# Interface substitutions in a nanobody against a DUF3224 protein

The target is a DUF3224 domain-containing protein from Streptomycetaceae.

Target sequence: MTQMRIQATFVVDVWDGTDDDQVDGGPVTGRVELTKTYTEGDVKGSATGHMVTTQGPGGAAYVAQERVTGIMGGRTGTFVLEHRATQVPGTDPVTWAGIVPGSGTGELAGVSGEGSLGHGTLDLQVEFATDGAA

Starting nanobody, numbered sequentially along the chain: QLQLQESGPGLVKPSETLSLTCTVSGGSVIELFYAFGWIRQPPGKGLEWIGHIDFLGKTKYNPSLENRVTISVDTSKNQFSLKLSSVTAADTAVYYCARRRYGRGDFDHRGQGTLVTVSS

Computed backbone of the complex, before any changes:
Amino acid sequence: MTQMRIQATFVVDVWDGTDDDQVDGGPVTGRVELTKTYTEGDVKGSATGHMVTTQGPGGAAYVAQERVTGIMGGRTGTFVLEHRATQVPGTDPVTWAGIVPGSGTGELAGVSGEGSLGHGTLDLQVEFATDGAA
Amino acid sequence: QLQLQESGPGLVKPSETLSLTCTVSGGSVIELFYAFGWIRQPPGKGLEWIGHIDFLGKTKYNPSLENRVTISVDTSKNQFSLKLSSVTAADTAVYYCARRRYGRGDFDHRGQGTLVTVSS
């Protein structure tokens, strides 16, 4: 019932990537296991996630899901964040992020939201099913 | 095609800050799965990695330099920079900006290099 703009910073602590086979003339695809720490702003906590990637001279993309454990907007619990990026050469990446429906636990049960990722930043418009501080 | 070009003063006085800029053309300074960084070669010595900034904004620096180094990005100018504080004659080197694939260790593009001399 409560809407909030969530803004946070993060760092990536672990990035463990493995390339798939590459076809001649095609992009490299791969997988990444990662961990993050959400350091400042409206999210504090840690995350573990998985990413699939494509990288080539004509562009790049990834899709990822990560489970975040900690505090968001004053509410303690976990949630799963889905996010992706696509980049055409010579431009900045285009990003999207969303909370996987039904993934919230604890005080985050029923949470929803979407937004984008920046350069070490997360920006979401979030709807909470519960009032954290009320 | 990607091109990297170093710019900045060729002469810096001891104790001052060395400041260089790398202009990226034919690509983006924020490129998915890449990091942009700096390496240097002192006269008569091998290449020394200074540090990089990756597409997520995370910096990593050579531990021997980390107290004196800042690498940053200016996306509006498609540039990244090096600041190295409190320089001495030991910091005289050819400085290169470079790109590497994040997590793989290999540089795949490098600028022409610019000589920076630290002298009174």

All structures and outcomes described here are computed predictions, and no binding was measured.

## CDR1 and its target surface

The first variant is Ser28Arg, at a CDR1 serine that only grazes target Gln87, Gly90, Thr91 and Asp92. Predicted affinity rises, and the variant becomes the reference, the best design so far and the basis for the next substitution. Arg28 lies against the target loop from Gly90 to Asp92 and forms a salt bridge with Asp92, so both its reach and its charge probably help.

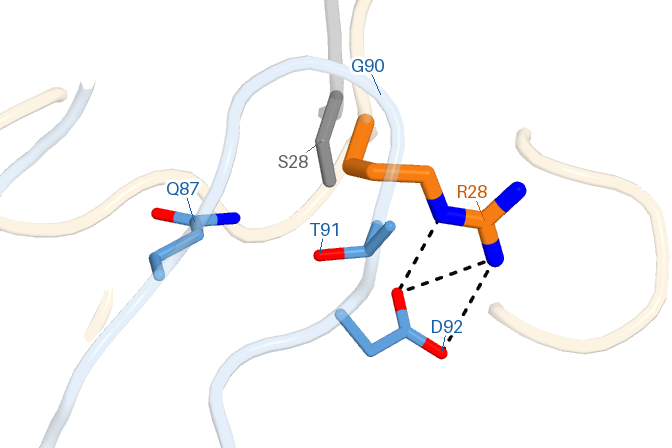
Ser28Arg beside target Gln87, Gly90, Thr91 and Asp92, with the old side chain in gray, the new one in orange and target residues in blue. These views use one predicted model apiece and draw its polar contacts as dashes; a bond that most other predictions lack is treated as absent in the text.

Phe33Asn replaces a CDR1 ring that rests on target strand residues Trp15, Thr53, Gln55, Ala60, Ala61 and Tyr62. Predicted affinity falls sharply, and Phe33 stays. Asn33 hydrogen-bonds to target Gln55 and still touches Thr53, but loses the other partners. A small amide apparently cannot replace a ring on this largely hydrophobic patch.

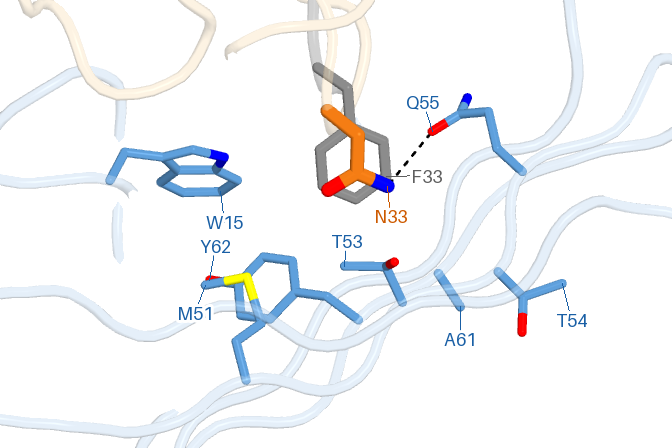
Phe33Asn among target residues including Trp15, Thr53, Gln55 and Tyr62.

## CDR2 along the target's Val12 strand

Lys58Gln alters a CDR2 residue that hydrogen-bonds to the backbone of target Val12. With this change predicted affinity rises, giving a new reference. Gln58 keeps the bond and also settles against target Val11 and Val12, suggesting that a shorter, neutral side chain fits the strand more closely.

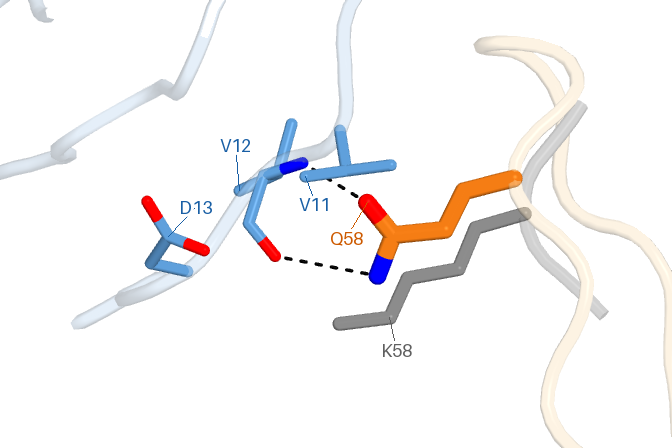
Lys58Gln next to target Val11, Val12 and Asp13.

## CDR1 around target Gln87 and Asp92

Glu31Tyr changes a residue that makes only marginal contact with target Gln87. Predicted affinity is essentially unchanged, and the reference stands. Tyr31 gains a hydrogen bond to target Gln55 while binder Arg101 loses its own to that residue, so the two effects may cancel.

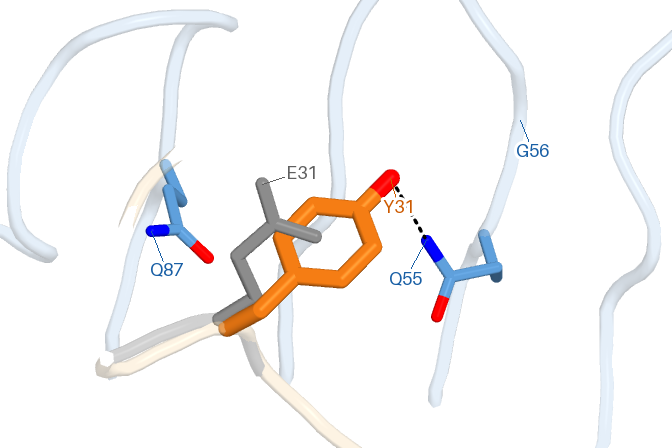
Glu31Tyr with target Gln55, Gly56 and Gln87.

Leu32Glu replaces a leucine nestled among target Ala60, Tyr62, Ala85, Thr86, Gln87 and Pro93, its backbone hydrogen-bonded to Gln87. The result is a steep fall in predicted affinity, and the substitution is dropped. No reliable binding pose emerges, so the new contacts are unknown. The likely cause is the cost of burying a charge in a mostly nonpolar pocket.

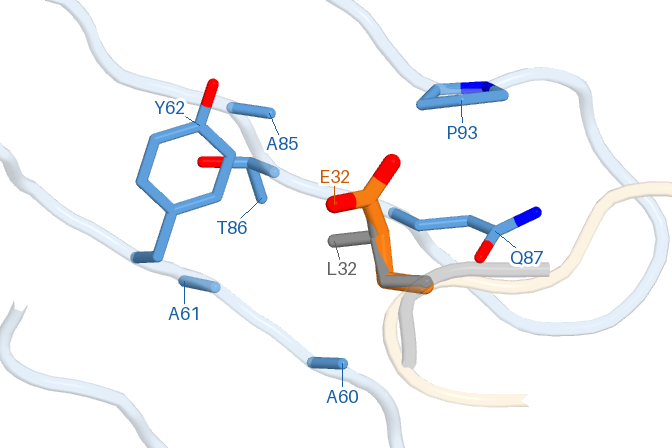
Leu32Glu with target residues including Ala60, Tyr62, Ala85, Gln87 and Pro93.

Arg28Ser restores the original serine in place of the arginine that contacts target Gly90 and Thr91 and pairs with Asp92. Predicted affinity falls, so Arg28 is retained. In this model the serine hydrogen-bonds to target Asp92, which seems insufficient to replace the salt bridge and loop packing.

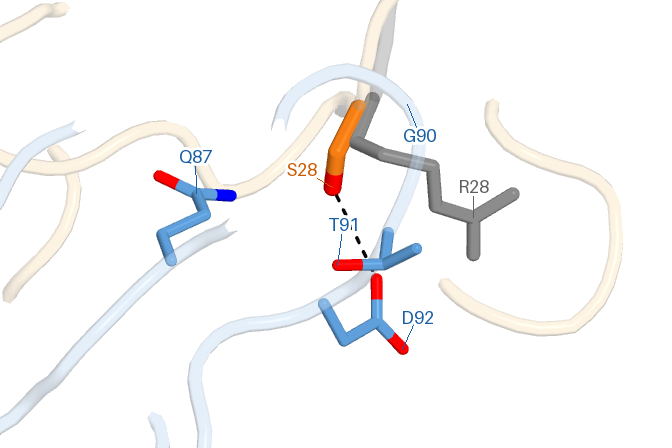
Arg28Ser beside target Gln87, Gly90, Thr91 and Asp92.

Glu31Ser shortens and neutralizes the glutamate that skims target Gln87. Predicted affinity holds about level, and the reference keeps Glu31. Serine makes equally little contact, consistent with a position whose side chain contributes little.

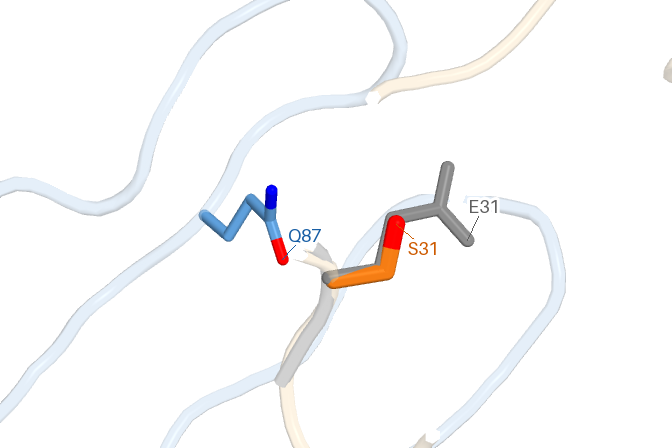
Glu31Ser near target Gln87.

Leu32Trp exchanges the leucine held between target Ala60, Tyr62, Ala85, Pro93 and their neighbors for a large aromatic residue. Predicted affinity falls far below that of the reference, which keeps Leu32. Trp32 reaches target Thr95 but leaves Ala60 and Thr86. Nearby, binder Ile30 loses its backbone hydrogen bond to target Gln87 and its contact with Pro93, and binder Arg28 parts from target Thr91. The indole is probably too bulky for the pocket and unseats CDR1, a cost that new CDR3 contacts with target Trp15 and Gly17 do not appear to offset.

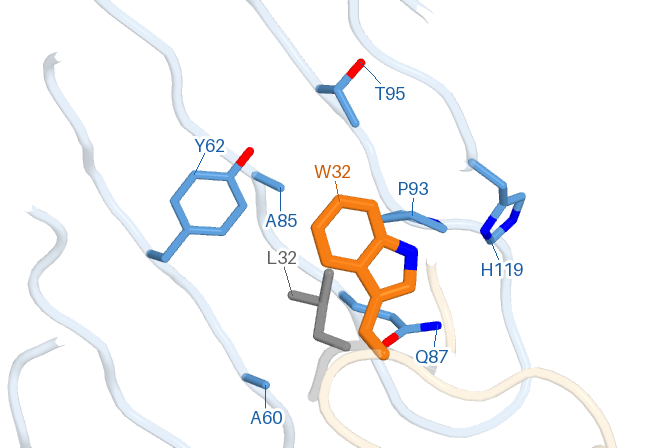
Leu32Trp among target residues including Ala60, Tyr62, Gln87, Pro93 and Thr95.

Arg28Leu puts a hydrophobic side chain where arginine touches target Gly90 and Thr91 and bridges to Asp92. Here predicted affinity falls, and the variant is set aside. Leu28 still meets Gly90 and Thr91 but cannot form the salt bridge, while binder Ile30 and Ile53 lose contact with target Pro93 and His119, respectively. Taken with the serine result, this suggests that the charge pair matters beyond loop packing alone.

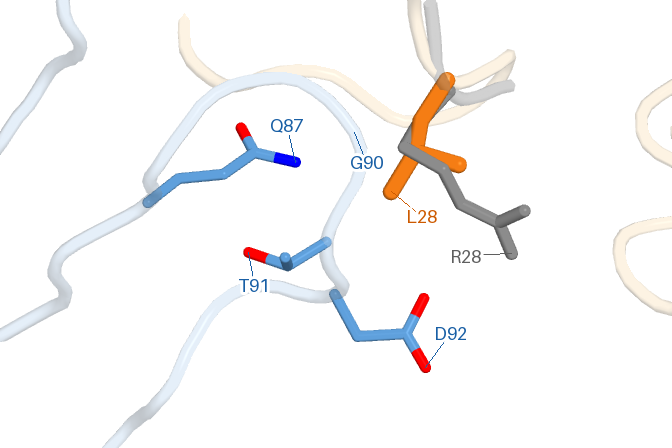
Arg28Leu beside target Gln87, Gly90, Thr91 and Asp92.

## CDR2 and CDR3 contacts

Gly57Leu adds a side chain to a CDR2 glycine whose backbone hydrogen-bonds to target His119. A fall in predicted affinity leaves the reference as it is. Leu57 leans on His119, but the backbone bonds to that histidine from binder positions 54 and 57 disappear. Binder Ile53 also leaves target His119, and binder Ile30 leaves target Pro93. The leucine's packing probably does not repay these losses.

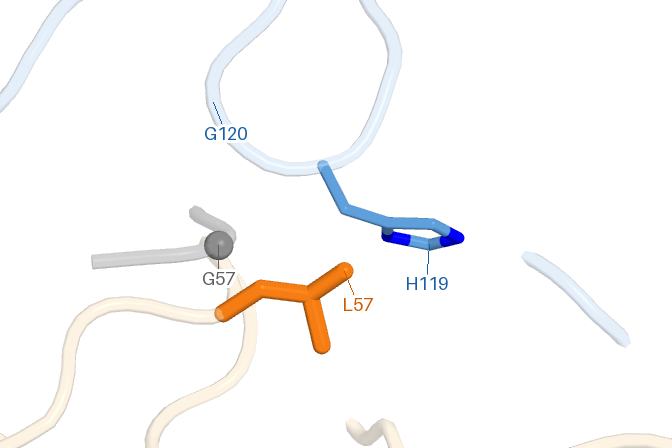
Gly57Leu with target His119 and Gly120.

In CDR3, Tyr102Val replaces an aromatic residue lying against target Trp15. Predicted affinity rises, and Val102 joins the reference. The valine touches the same tryptophan, so the contacts do not explain the gain.

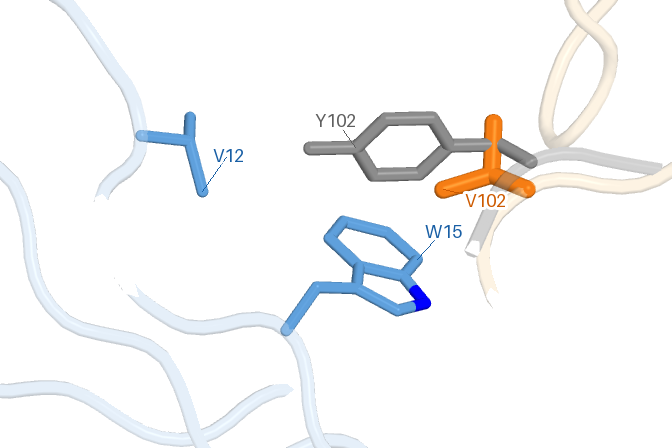
Tyr102Val near target Val12 and Trp15.

Gln58Trp+Arg101His changes both loops. In the reference, Gln58 hydrogen-bonds to the backbone of target Phe10 and Val12 and rests on Val11 and Val12, while Arg101 forms a salt bridge with target Asp19 and a hydrogen bond with Gln55. For the pair, predicted affinity falls, and neither substitution is kept. Trp58 retains only the Val12 interactions, and His101 only the Gln55 bond. Either a looser hold on the strand or the missing salt bridge could be responsible.

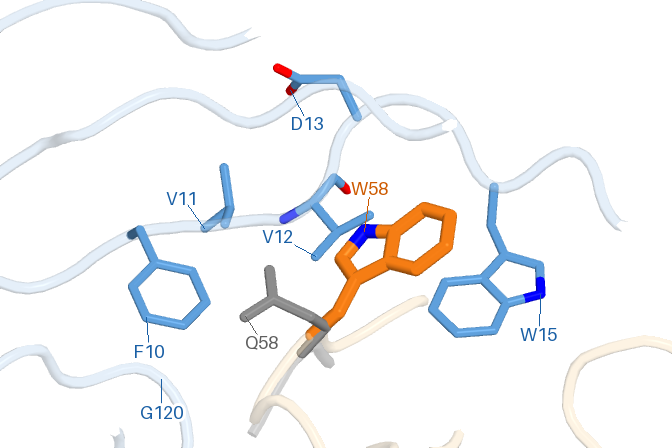
Gln58Trp with target residues including Phe10, Val11, Val12 and Trp15.

Arg104Gly removes the other CDR3 side chain that forms a salt bridge with target Asp19. Predicted affinity scarcely moves, and the substitution is not adopted. Gly104 has no persistent contact with the target. The bridge seems dispensable, perhaps because the cost of desolvating the charges offsets their attraction.

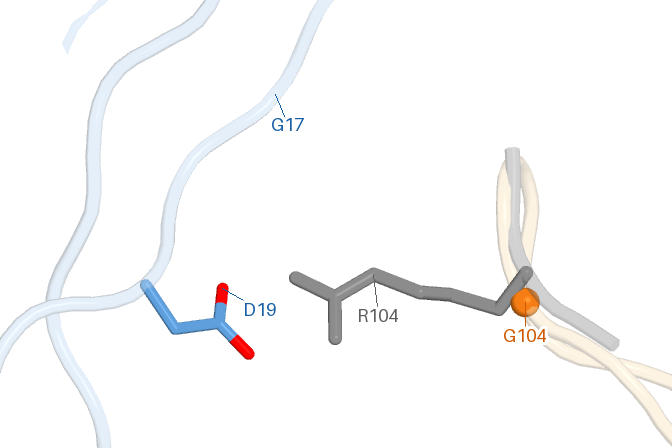
Arg104Gly near target Gly17 and Asp19.

Arg101Leu replaces the arginine bonded to target Asp19 and Gln55. Predicted affinity again stays about the same, and Arg101 remains. Leu101 merely brushes target Gln55, so neither polar interaction appears essential. This points toward Trp58 as the cause of the earlier fall, although neither member of that pair is tested alone.

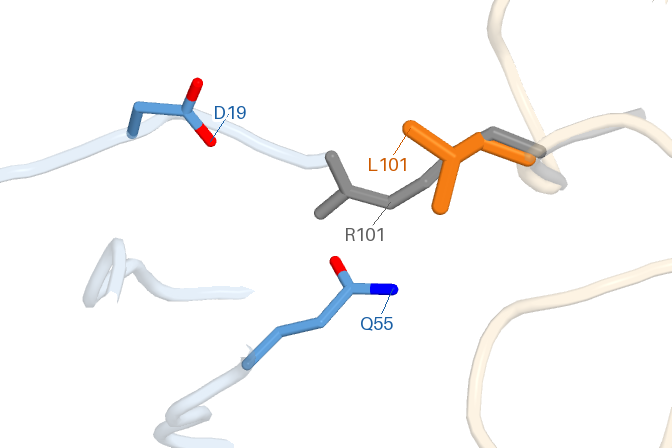
Arg101Leu with target Asp19 and Gln55.

Gly57Tyr+Arg104Glu replaces the glycine bonded to target His119 and reverses the charge of a residue paired with target Asp19. Predicted affinity rises, and both substitutions are carried forward. Tyr57 covers target His119 and Gly120, binder Gln58 gains packing against target Phe10, and Glu104 makes no stable target contact. Binder Ile30, Ile53 and Asp54 lose their interactions with target His119. The broad ring may compensate for such losses better than leucine does, but the charge reversal could also contribute, and this variant cannot separate the two.

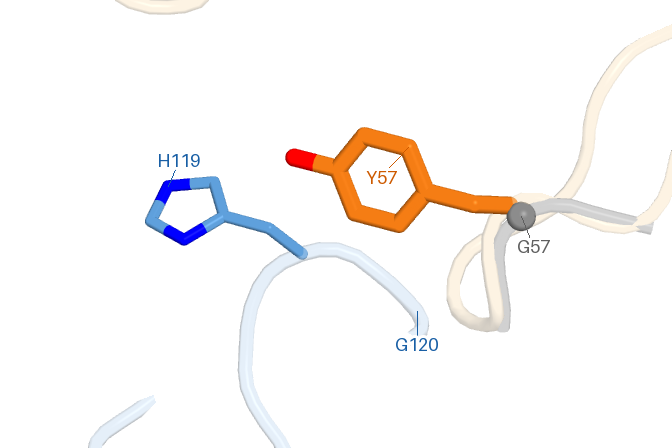
Gly57Tyr with target His119 and Gly120.

## The interface as a whole

The best design carries Ser28Arg+Gly57Tyr+Lys58Gln+Tyr102Val+Arg104Glu. Its predicted affinity is far above that of the starting nanobody, and its interface is modelled with confidence.

Final sequence: QLQLQESGPGLVKPSETLSLTCTVSGGRVIELFYAFGWIRQPPGKGLEWIGHIDFLYQTKYNPSLENRVTISVDTSKNQFSLKLSSVTAADTAVYYCARRRVGEGDFDHRGQGTLVTVSS

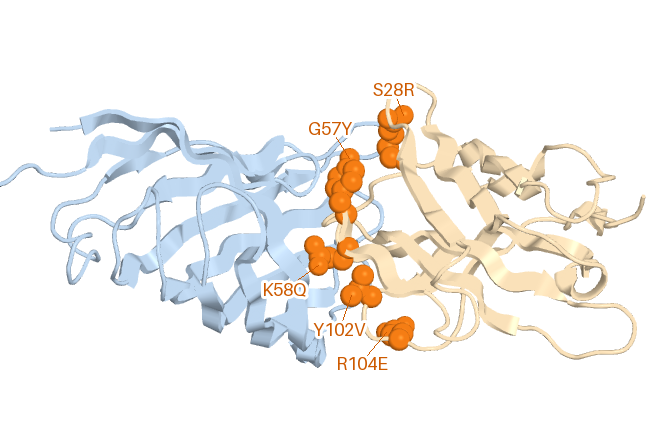
The final complex, with the target in pale blue, the binder in pale orange and side chains that differ from the start as orange spheres.

The predictions favor a binder anchored by two hydrophobic CDR1 residues: leucine at 32, in the pocket lined by target Ala60, Tyr62, Ala85 and Pro93, and phenylalanine at 33, against target Trp15 and Tyr62. Around this core they favor arginine at 28 to pair with target Asp92, glutamine at 58 to bond to the target backbone around Val12, and valine over tyrosine at 102. Tyrosine at 57 and glutamate at 104 are supported only as a pair.

Binder position 31 tolerates quite different side chains, and either salt bridge to target Asp19 can be lost singly at little predicted cost. The changes most clearly to avoid are a negative charge or a very bulky ring at 32 and a small polar residue at 33, followed by loss of the arginine at 28 and leucine at 57.